# Substitutions in a minibinder against a Fibrobacter barstar domain-containing protein

The target was a barstar (barnase inhibitor) domain-containing protein from Fibrobacter.

Target sequence: MMKEELFNLIKKHQYNISIYTEDIFERRCQEEIIRSDEDKSSFVYIEFDFESINATLGNESNSQQFWNIFMETLSQNKRGSDILGFLEHESGIGLLLLDSKLNGWNRLVGRFIRTASKHDFEIMKLVLDKIVKPIVYPACIQDIQAQEVAKQAQ

Starting binder sequence: QLTAAELEKLIEELVRQFLRILIEMEEIMENRKDGDNEKLLELLEEAQQLKREFREIDEELEELEQ

Structure prediction before any mutation:
């Protein structure tokens, strides 16, 4: 039961973090897809699946440390545009980086790794590299369309 | 006939499916082999159809709120 443990960590350390309910987060995702299409803006969407991350971490101590570092990183100088919410059935945490592309995710990864280094928690890089996959919208669709056009021109 | 609340829940489901498909497409792109193009195009068409559907429902909701 990861949700209750996550709220206990936030409360214990008094992190300044808000996590939207599943319904509200999904509404924000809908709004951002529509906004992106209308304004030609870009966003990054990331899922942090509890089961996958906990399995990679292997034990409760590592899981608590991962989520402490996660919350510490996001609570420091957090941009007002970054949005956290629960995924379906509270299976994980979703993150929206508004008005961002892949370089915005890469900067955030750098902050996670720097915070992890302060805590001697090197497994952070493994999770971020192998388990977490950013989606850059609309580039994720546009890149596929461009590759298919290029192939047909060959 | 679906109520506004029922339409909102339907949109939530369609948006969730859309995002899931984008994730699947990205995984295919990272592990891409020559045989994957047909699956990728099918997923792209499905994603675009889901987006059309939730946009149509959103427009219906706006009309109901008038």
């Amino acid at each position: 039961m990861m949700k209750e443990e996550l709220f206990n960590l936030i409360k214990k350390h008094q992190y300044n973090i808000s996590i939207y309910t599943e319904d509200i987060f999904e509404r924000r995702c809908q709004e951002e897809i529509i906004r992106s299409d209308e304004d030609k803006s870009s966003f990054v969407y990331i899922e942090f699946d509890f089961e996958s991350i906990n399995a990679t971490l292997g034990n409760e101590s590592n899981s608590q440390q991962f989520w402490n570092i996660f919350m510490e990183t996001l609570s420091q100088n957090k941009r007002g545009s970054d949005i956290l919410g629960f995924l379906e059935h509270e299976s994980g945490i979703g993150l929206l980086l508004l008005d961002s592309k892949l370089n915005g995710w890469n900067r955030l990864v750098g902050r996670f790794i720097r915070t992890a280094s302060k805590h001697d928690f090197e497994i952070m890089k493994l999770v971020l590299d192998k388990i977490v996959k950013p989606i850059v919208y609309p580039a994720c669709i546009q890149d596929i369309q461009a590759q298919e056009v290029a192939k047909q021109a060959q | 006939q679906l109520t506004a609340a029922e339409l909102e829940k339907l949109i939530e489901e369609l948006v969730r499916q859309f995002l899931r498909i984008l994730i699947e497409m990205e995984e295919i792109m990272e592990n891409r082999k020559d045989g994957d193009n047909e699956k990728l195009l099918e997923l792209l068409e499905e994603a675009q159809q889901l987006k059309r559907e939730f946009r149509e429902i959103d427009e219906e909701l706006e009309e109901l709120e008038q």

All structures and binding outcomes described here were computed predictions, and none was measured experimentally.

Round 1. The binder substitutions p.Phe18Leu and p.Asp58Arg together ranked higher than the starting design and gave the new parent, the design used for subsequent changes. In helix 1, Phe18 had rested against target Ile33, Tyr137 and Ile141, whereas the smaller leucine only grazed Ile33. In helix 2, position 58 traded a hydrogen bond to target Gln30 for contact with target Ile34. A positive charge may have suited the acidic surface nearby, but neither substitution was tested alone.

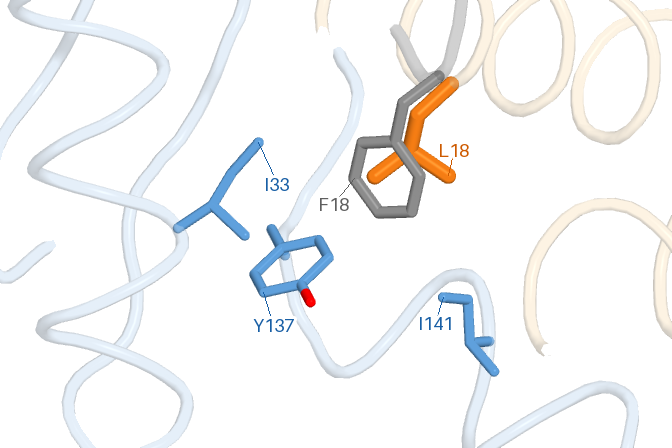
Binder p.Phe18Leu (old side chain gray, new orange) with target Ile33, Tyr137 and Ile141 (blue). These views use one predicted model apiece and draw its polar contacts as dashes; the text goes by what most predictions agree on, which may be fewer bonds.

Round 2. Combining p.Ile23Gln with p.Leu41Trp was computed to be strongly unfavorable, and the parent was kept. Binder Ile23 had lain against target Glu47 and Ile135, and binder Leu41 against target Glu148. The variant could not be placed reliably on the target, so lost hydrophobic contact and excess bulk remained only possible causes.

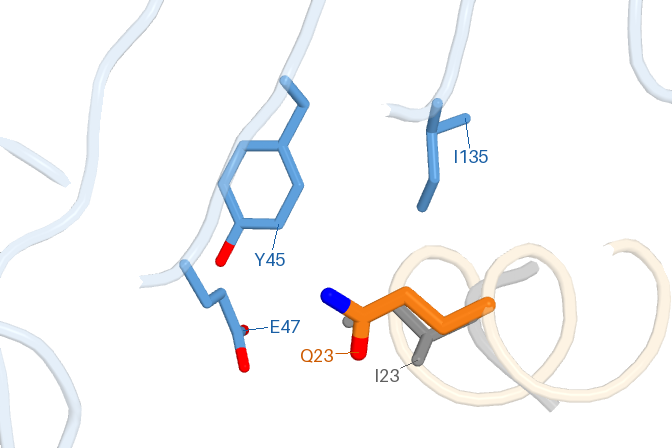
Binder p.Ile23Gln with target Tyr45, Glu47 and Ile135.

Round 3. With p.Leu18Ala and p.Leu44Trp, the design ranked far lower and was dropped. Binder Leu18 had only brushed target Ile33, while Leu44 in helix 2 had sat against target Ile144 and Gln145. No dependable binding arrangement emerged. Tryptophan may have been too large there, or alanine may have left a cavity.

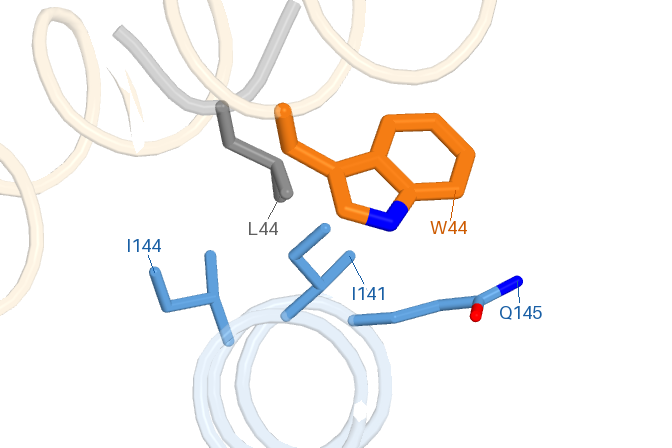
Binder p.Leu44Trp with target Ile141, Ile144 and Gln145.

Round 4. The pair p.Glu30Gln and p.Leu44Phe ranked lower and was not kept. Neutralizing binder Glu30, late in helix 1, removed its salt bridge to target Lys133. Binder Phe44 reached target Ile141 as well as Ile144 and Gln145, and binder Ile23 gained contact with target Tyr45, so broader contact did not ensure a better prediction.

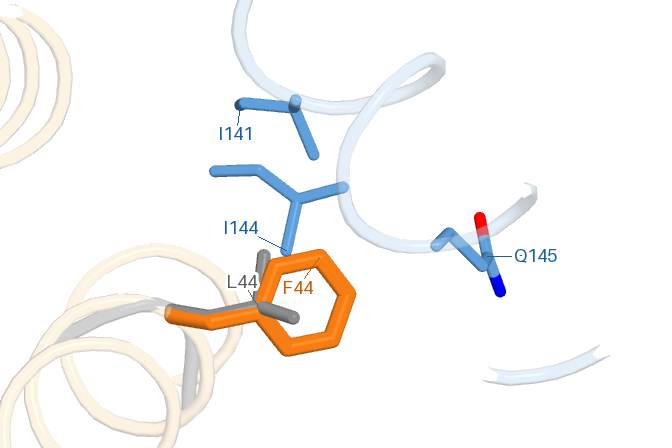
Binder p.Leu44Phe with target Ile141, Ile144 and Gln145.

Round 5. Introducing p.Ile11Ala and p.Val15Leu into helix 1 left the ranking about the same, and the parent stayed. Position 11 largely withdrew from target Gln30, while position 15 extended its reach from Gln30 to target Glu26 and Cys29. Elsewhere, binder Arg16 gained a salt bridge to target Glu26 and binder Arg20 lost one to target Glu88. Gains and losses plausibly cancelled.

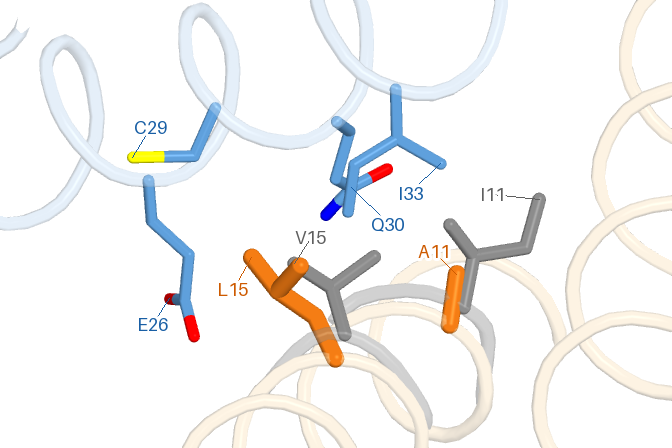
Binder p.Val15Leu and p.Ile11Ala with target Glu26, Cys29, Gln30 and Ile33.

Round 6. Together, p.Glu26Tyr and p.Leu40Ala were computed to be roughly neutral and were not adopted. The tyrosine spread across target Lys133, Pro134 and Ile135, where glutamate had met only Ile135, but the alanine lost leucine's contact with target Ile144. The salt bridge to target Lys133 passed from binder Glu30 to binder Glu27.

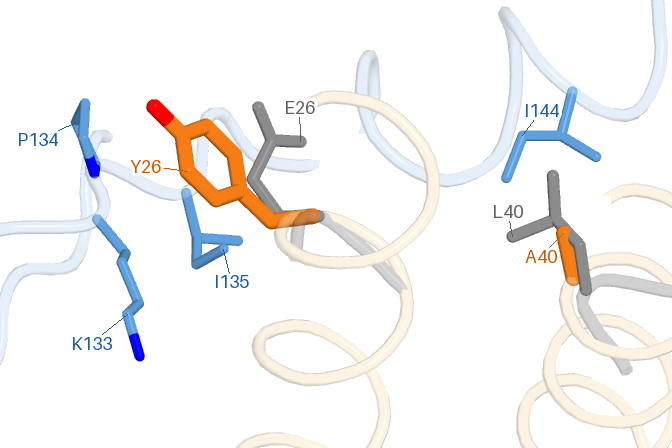
Binder p.Glu26Tyr and p.Leu40Ala with target Lys133, Pro134, Ile135 and Ile144.

Round 7. The design carrying p.Arg16Phe and p.Leu19Ser ranked far lower and was discarded. Binder Arg16 had formed a salt bridge with target Glu22, and binder Leu19 had nestled against target Cys29 and Tyr45. No trustworthy complex was predicted, perhaps because helix 1 lost a complementary charge and a hydrophobic contact at once.

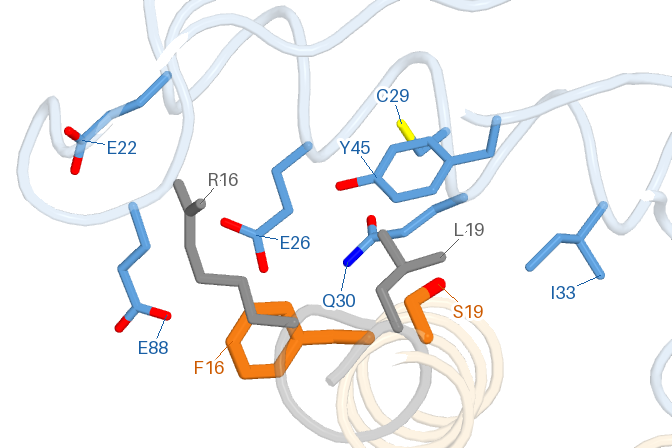
Binder p.Arg16Phe and p.Leu19Ser with target residues including Glu22, Glu26, Cys29, Tyr45 and Glu88.

Round 8. The substitutions p.Glu27Asp and p.Met29Gln were computed to be favorable, and both entered the parent. Binder Asp27 stayed against the target loop residue Lys133 and added a salt bridge to it, while binder Gln29 preserved methionine's contact with target Ile144. The shorter acid may have positioned its charge better, although its effect was not isolated.

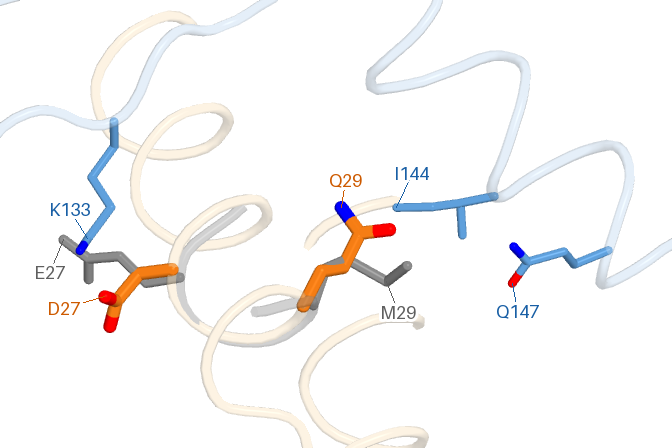
Binder p.Met29Gln and p.Glu27Asp with target Lys133, Ile144 and Gln147.

Round 9. Pairing p.Glu30Gln with p.Leu44Asp ranked far lower than the new parent, which was retained. Binder Gln30 lost the salt bridge to target Lys133. Binder Leu44 had covered target Ile141, Ile144 and Gln145; aspartate kept Ile141 and hydrogen-bonded to Gln145 but lost Ile144, as did binder Gln29. Placing a charge beside these isoleucines was probably costly.

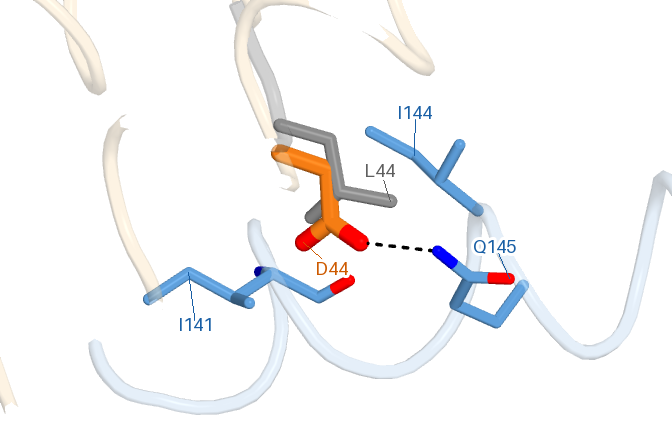
Binder p.Leu44Asp with target Ile141, Ile144 and Gln145.

Round 10. The combination of p.Arg16Met and the reversion p.Gln29Met was computed to be unfavorable and was set aside. Binder Met16 lay against target Glu26 and Cys29 but gave up arginine's salt bridge to target Glu22. Position 29 still touched target Ile144, and binder Glu12 gained a salt bridge to target Arg27. Losing a positive charge in an acidic patch was a plausible cause, though the reversion may have contributed.

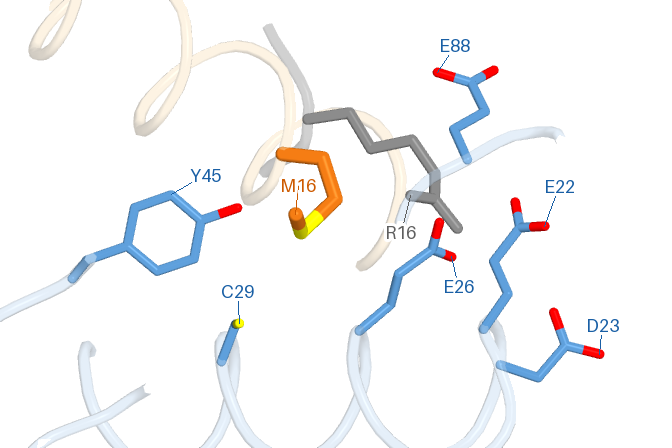
Binder p.Arg16Met with target Glu22, Asp23, Glu26, Cys29, Tyr45 and Glu88.

Round 11. After p.Glu12Ala and p.Leu41Arg, the design ranked about level with the parent and did not replace it. Alanine removed a negative charge close to target Asp23 and Glu26, while arginine loosened the contact with target Glu148 and formed no salt bridge. Either both changes mattered little or they offset each other.

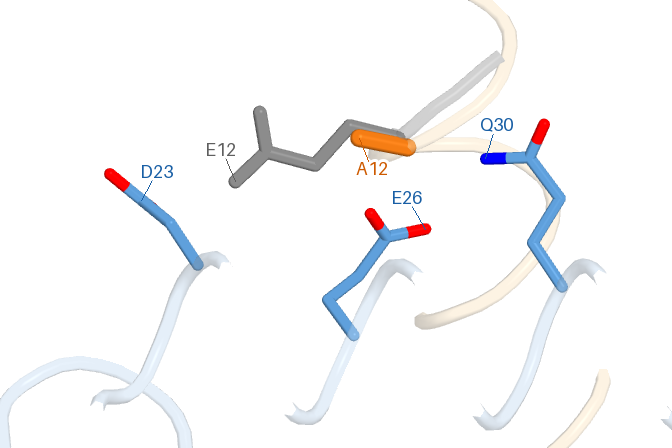
Binder p.Glu12Ala with target Asp23, Glu26 and Gln30.

Round 12. In helix 2, p.Leu44Asp and p.Phe54Met were computed to be highly unfavorable, and neither was kept. Binder Asp44 lost target Ile144 and only skimmed Ile141 and Gln145. Binder Phe54 had spanned target Gln30, Ile33 and Ile34, but methionine scarcely reached Gln30. Hydrophobic contact thus thinned against two target helices, which likely explained the drop.

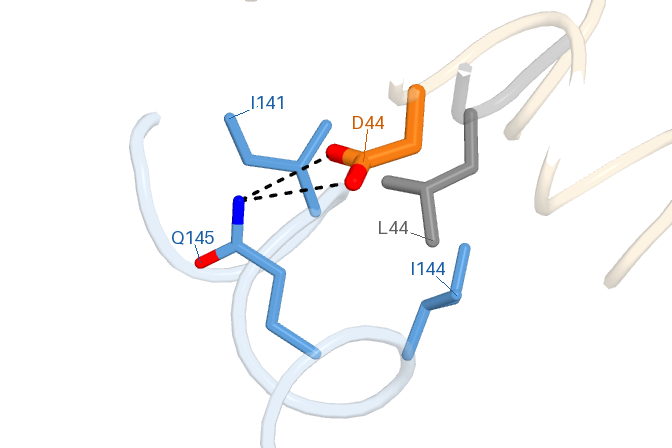
Binder p.Leu44Asp with target Ile141, Ile144 and Gln145.

Round 13. Making p.Glu30Gln and p.Leu41Arg together left the ranking essentially unchanged, so the parent stood. Binder Gln30 lost the salt bridge to target Lys133, and binder Arg41 made only glancing contact with target Glu148. That bridge appeared dispensable in this parent, pointing to position 44 as the main cause in round 9 and, less certainly, round 4.

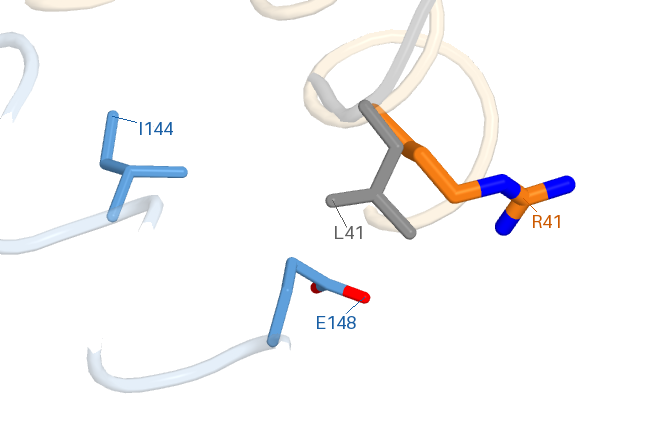
Binder p.Leu41Arg with target Ile144 and Glu148.

Round 14. The variant with p.Arg16Met and p.Glu30Met ranked lower and was dropped. Binder Met16 again met target Glu26 and Cys29 without bridging to Glu22, and binder Met30 lost target Lys133. Since the charge at position 30 had seemed expendable, the missing arginine was the likelier cause.

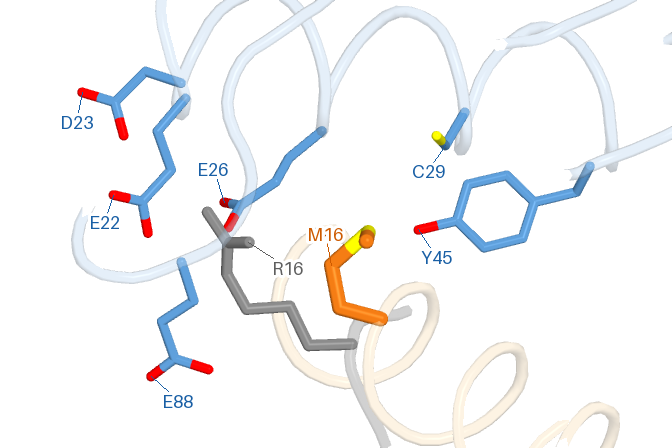
Binder p.Arg16Met with target Glu22, Asp23, Glu26, Cys29, Tyr45 and Glu88.

Round 15. For p.Glu30Pro with p.Leu44Glu, the computed effect was strongly unfavorable, and the parent remained. Binder Glu44 exchanged leucine's hydrophobic contacts for hydrogen bonds to the backbone of target Asp143 and Ile144, bringing its charge close to that of Asp143. Proline removed the salt bridge to target Lys133 and may also have distorted the end of helix 1.

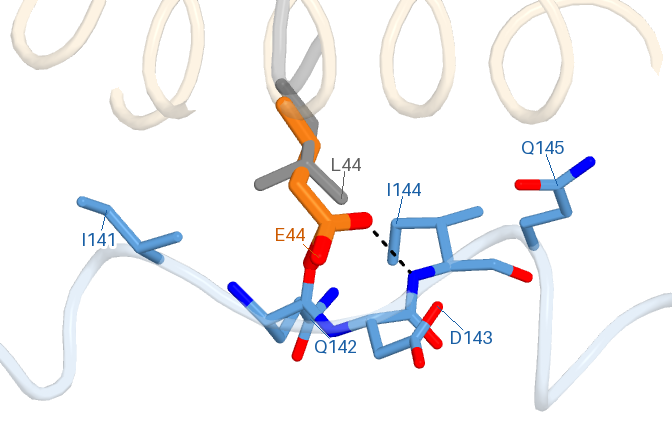
Binder p.Leu44Glu with target Ile141, Gln142, Asp143, Ile144 and Gln145.

Round 16. With p.Glu30Asp and p.Leu40Phe, the binder ranked far lower and was not carried forward. Binder Asp30 retained the salt bridge to target Lys133, and binder Phe40 still leaned on target Ile144. The contacts did not explain the result.

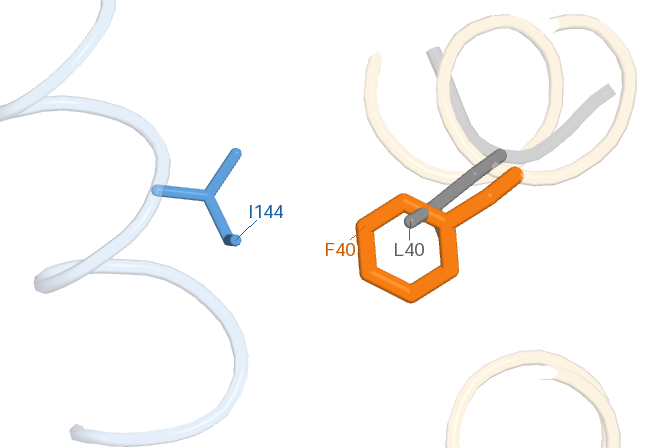
Binder p.Leu40Phe with target Ile144.

Round 17. The pair p.Arg16Gln and p.Leu40Val was computed to be very unfavorable and was discarded. Binder Gln16 touched target Glu26 but lost Glu88 and the salt bridge to Glu22, while binder Val40 stayed against target Ile144. This fitted a preference for positive charge at position 16, though valine, a poorer helix former than leucine, may have added to the cost.

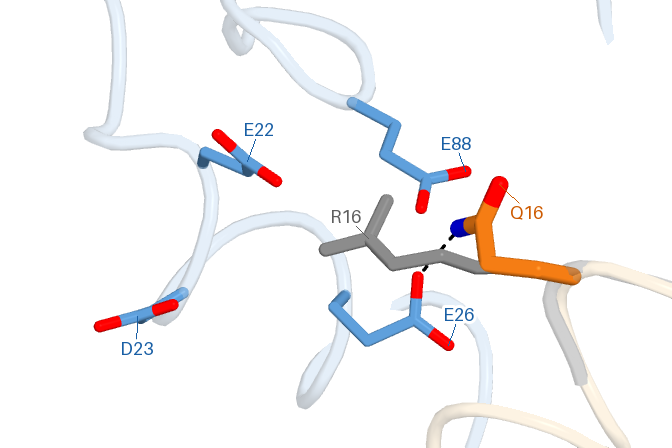
Binder p.Arg16Gln with target Glu22, Asp23, Glu26 and Glu88.

Round 18. The design with p.Ile11Met and p.Arg55Tyr ranked higher and became the parent. Binder Met11 kept isoleucine's contact with target Gln30. In helix 2, Arg55 had made no lasting contact in the parent, whereas tyrosine settled against target Ile34 and Asp37 and hydrogen-bonded to the latter. Binder Arg16 also gained salt bridges to target Glu26 and Glu88. A ring bearing a hydroxyl plausibly suited this mixed surface, but the two substitutions were not separated.

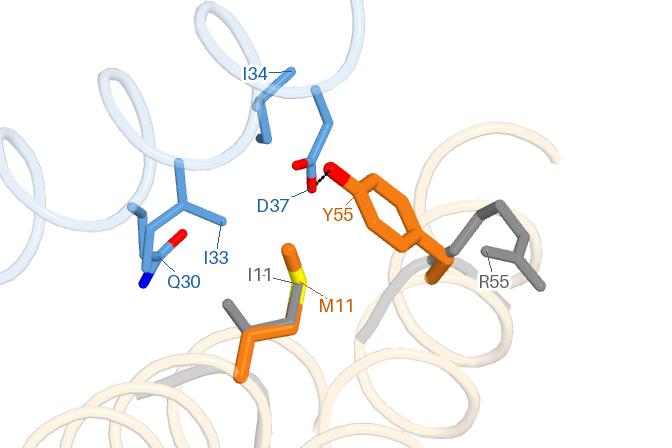
Binder p.Arg55Tyr and p.Ile11Met with target Gln30, Ile33, Ile34 and Asp37.

The round 18 design was the best overall, ranking far higher than the start with a confidently predicted interface. It carried p.Ile11Met, p.Phe18Leu, p.Glu27Asp, p.Met29Gln, p.Arg55Tyr and p.Asp58Arg.

Final binder sequence: QLTAAELEKLMEELVRQLLRILIEMEDIQENRKDGDNEKLLELLEEAQQLKREFYEIREELEELEQ

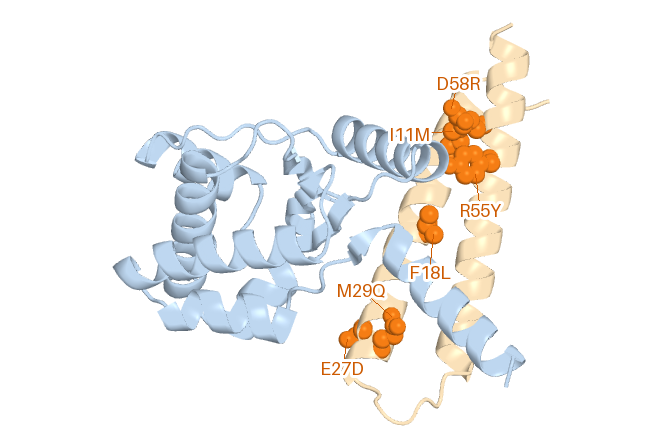
The final complex, with the target pale blue, the binder pale orange and side chains that differ from the start as orange spheres.

The predictions favored hydrophobic contact from both binder helices: Leu19 against target Cys29 and Tyr45, Ile23 against target Ile135, Leu44 against target Ile141 and Ile144, and Phe54 against target Gln30 and Ile34. Binder Leu22, never varied, sat among target Ile135, Tyr137, Cys140 and Ile141. Around these, the favored design matched polar groups, with Arg16 facing target Glu22, Glu26 and Glu88, Asp27 facing target Lys133, Lys51 and Tyr55 facing target Asp37, and Arg58 facing target Glu38.

The predictions most consistently disfavored acidic or aromatic residues at binder position 44 and uncharged replacements for binder Arg16. Designs with polar residues at 19 or 23, methionine at 54, or phenylalanine or valine at 40 also ranked far lower, although each was seen only once and alongside another substitution.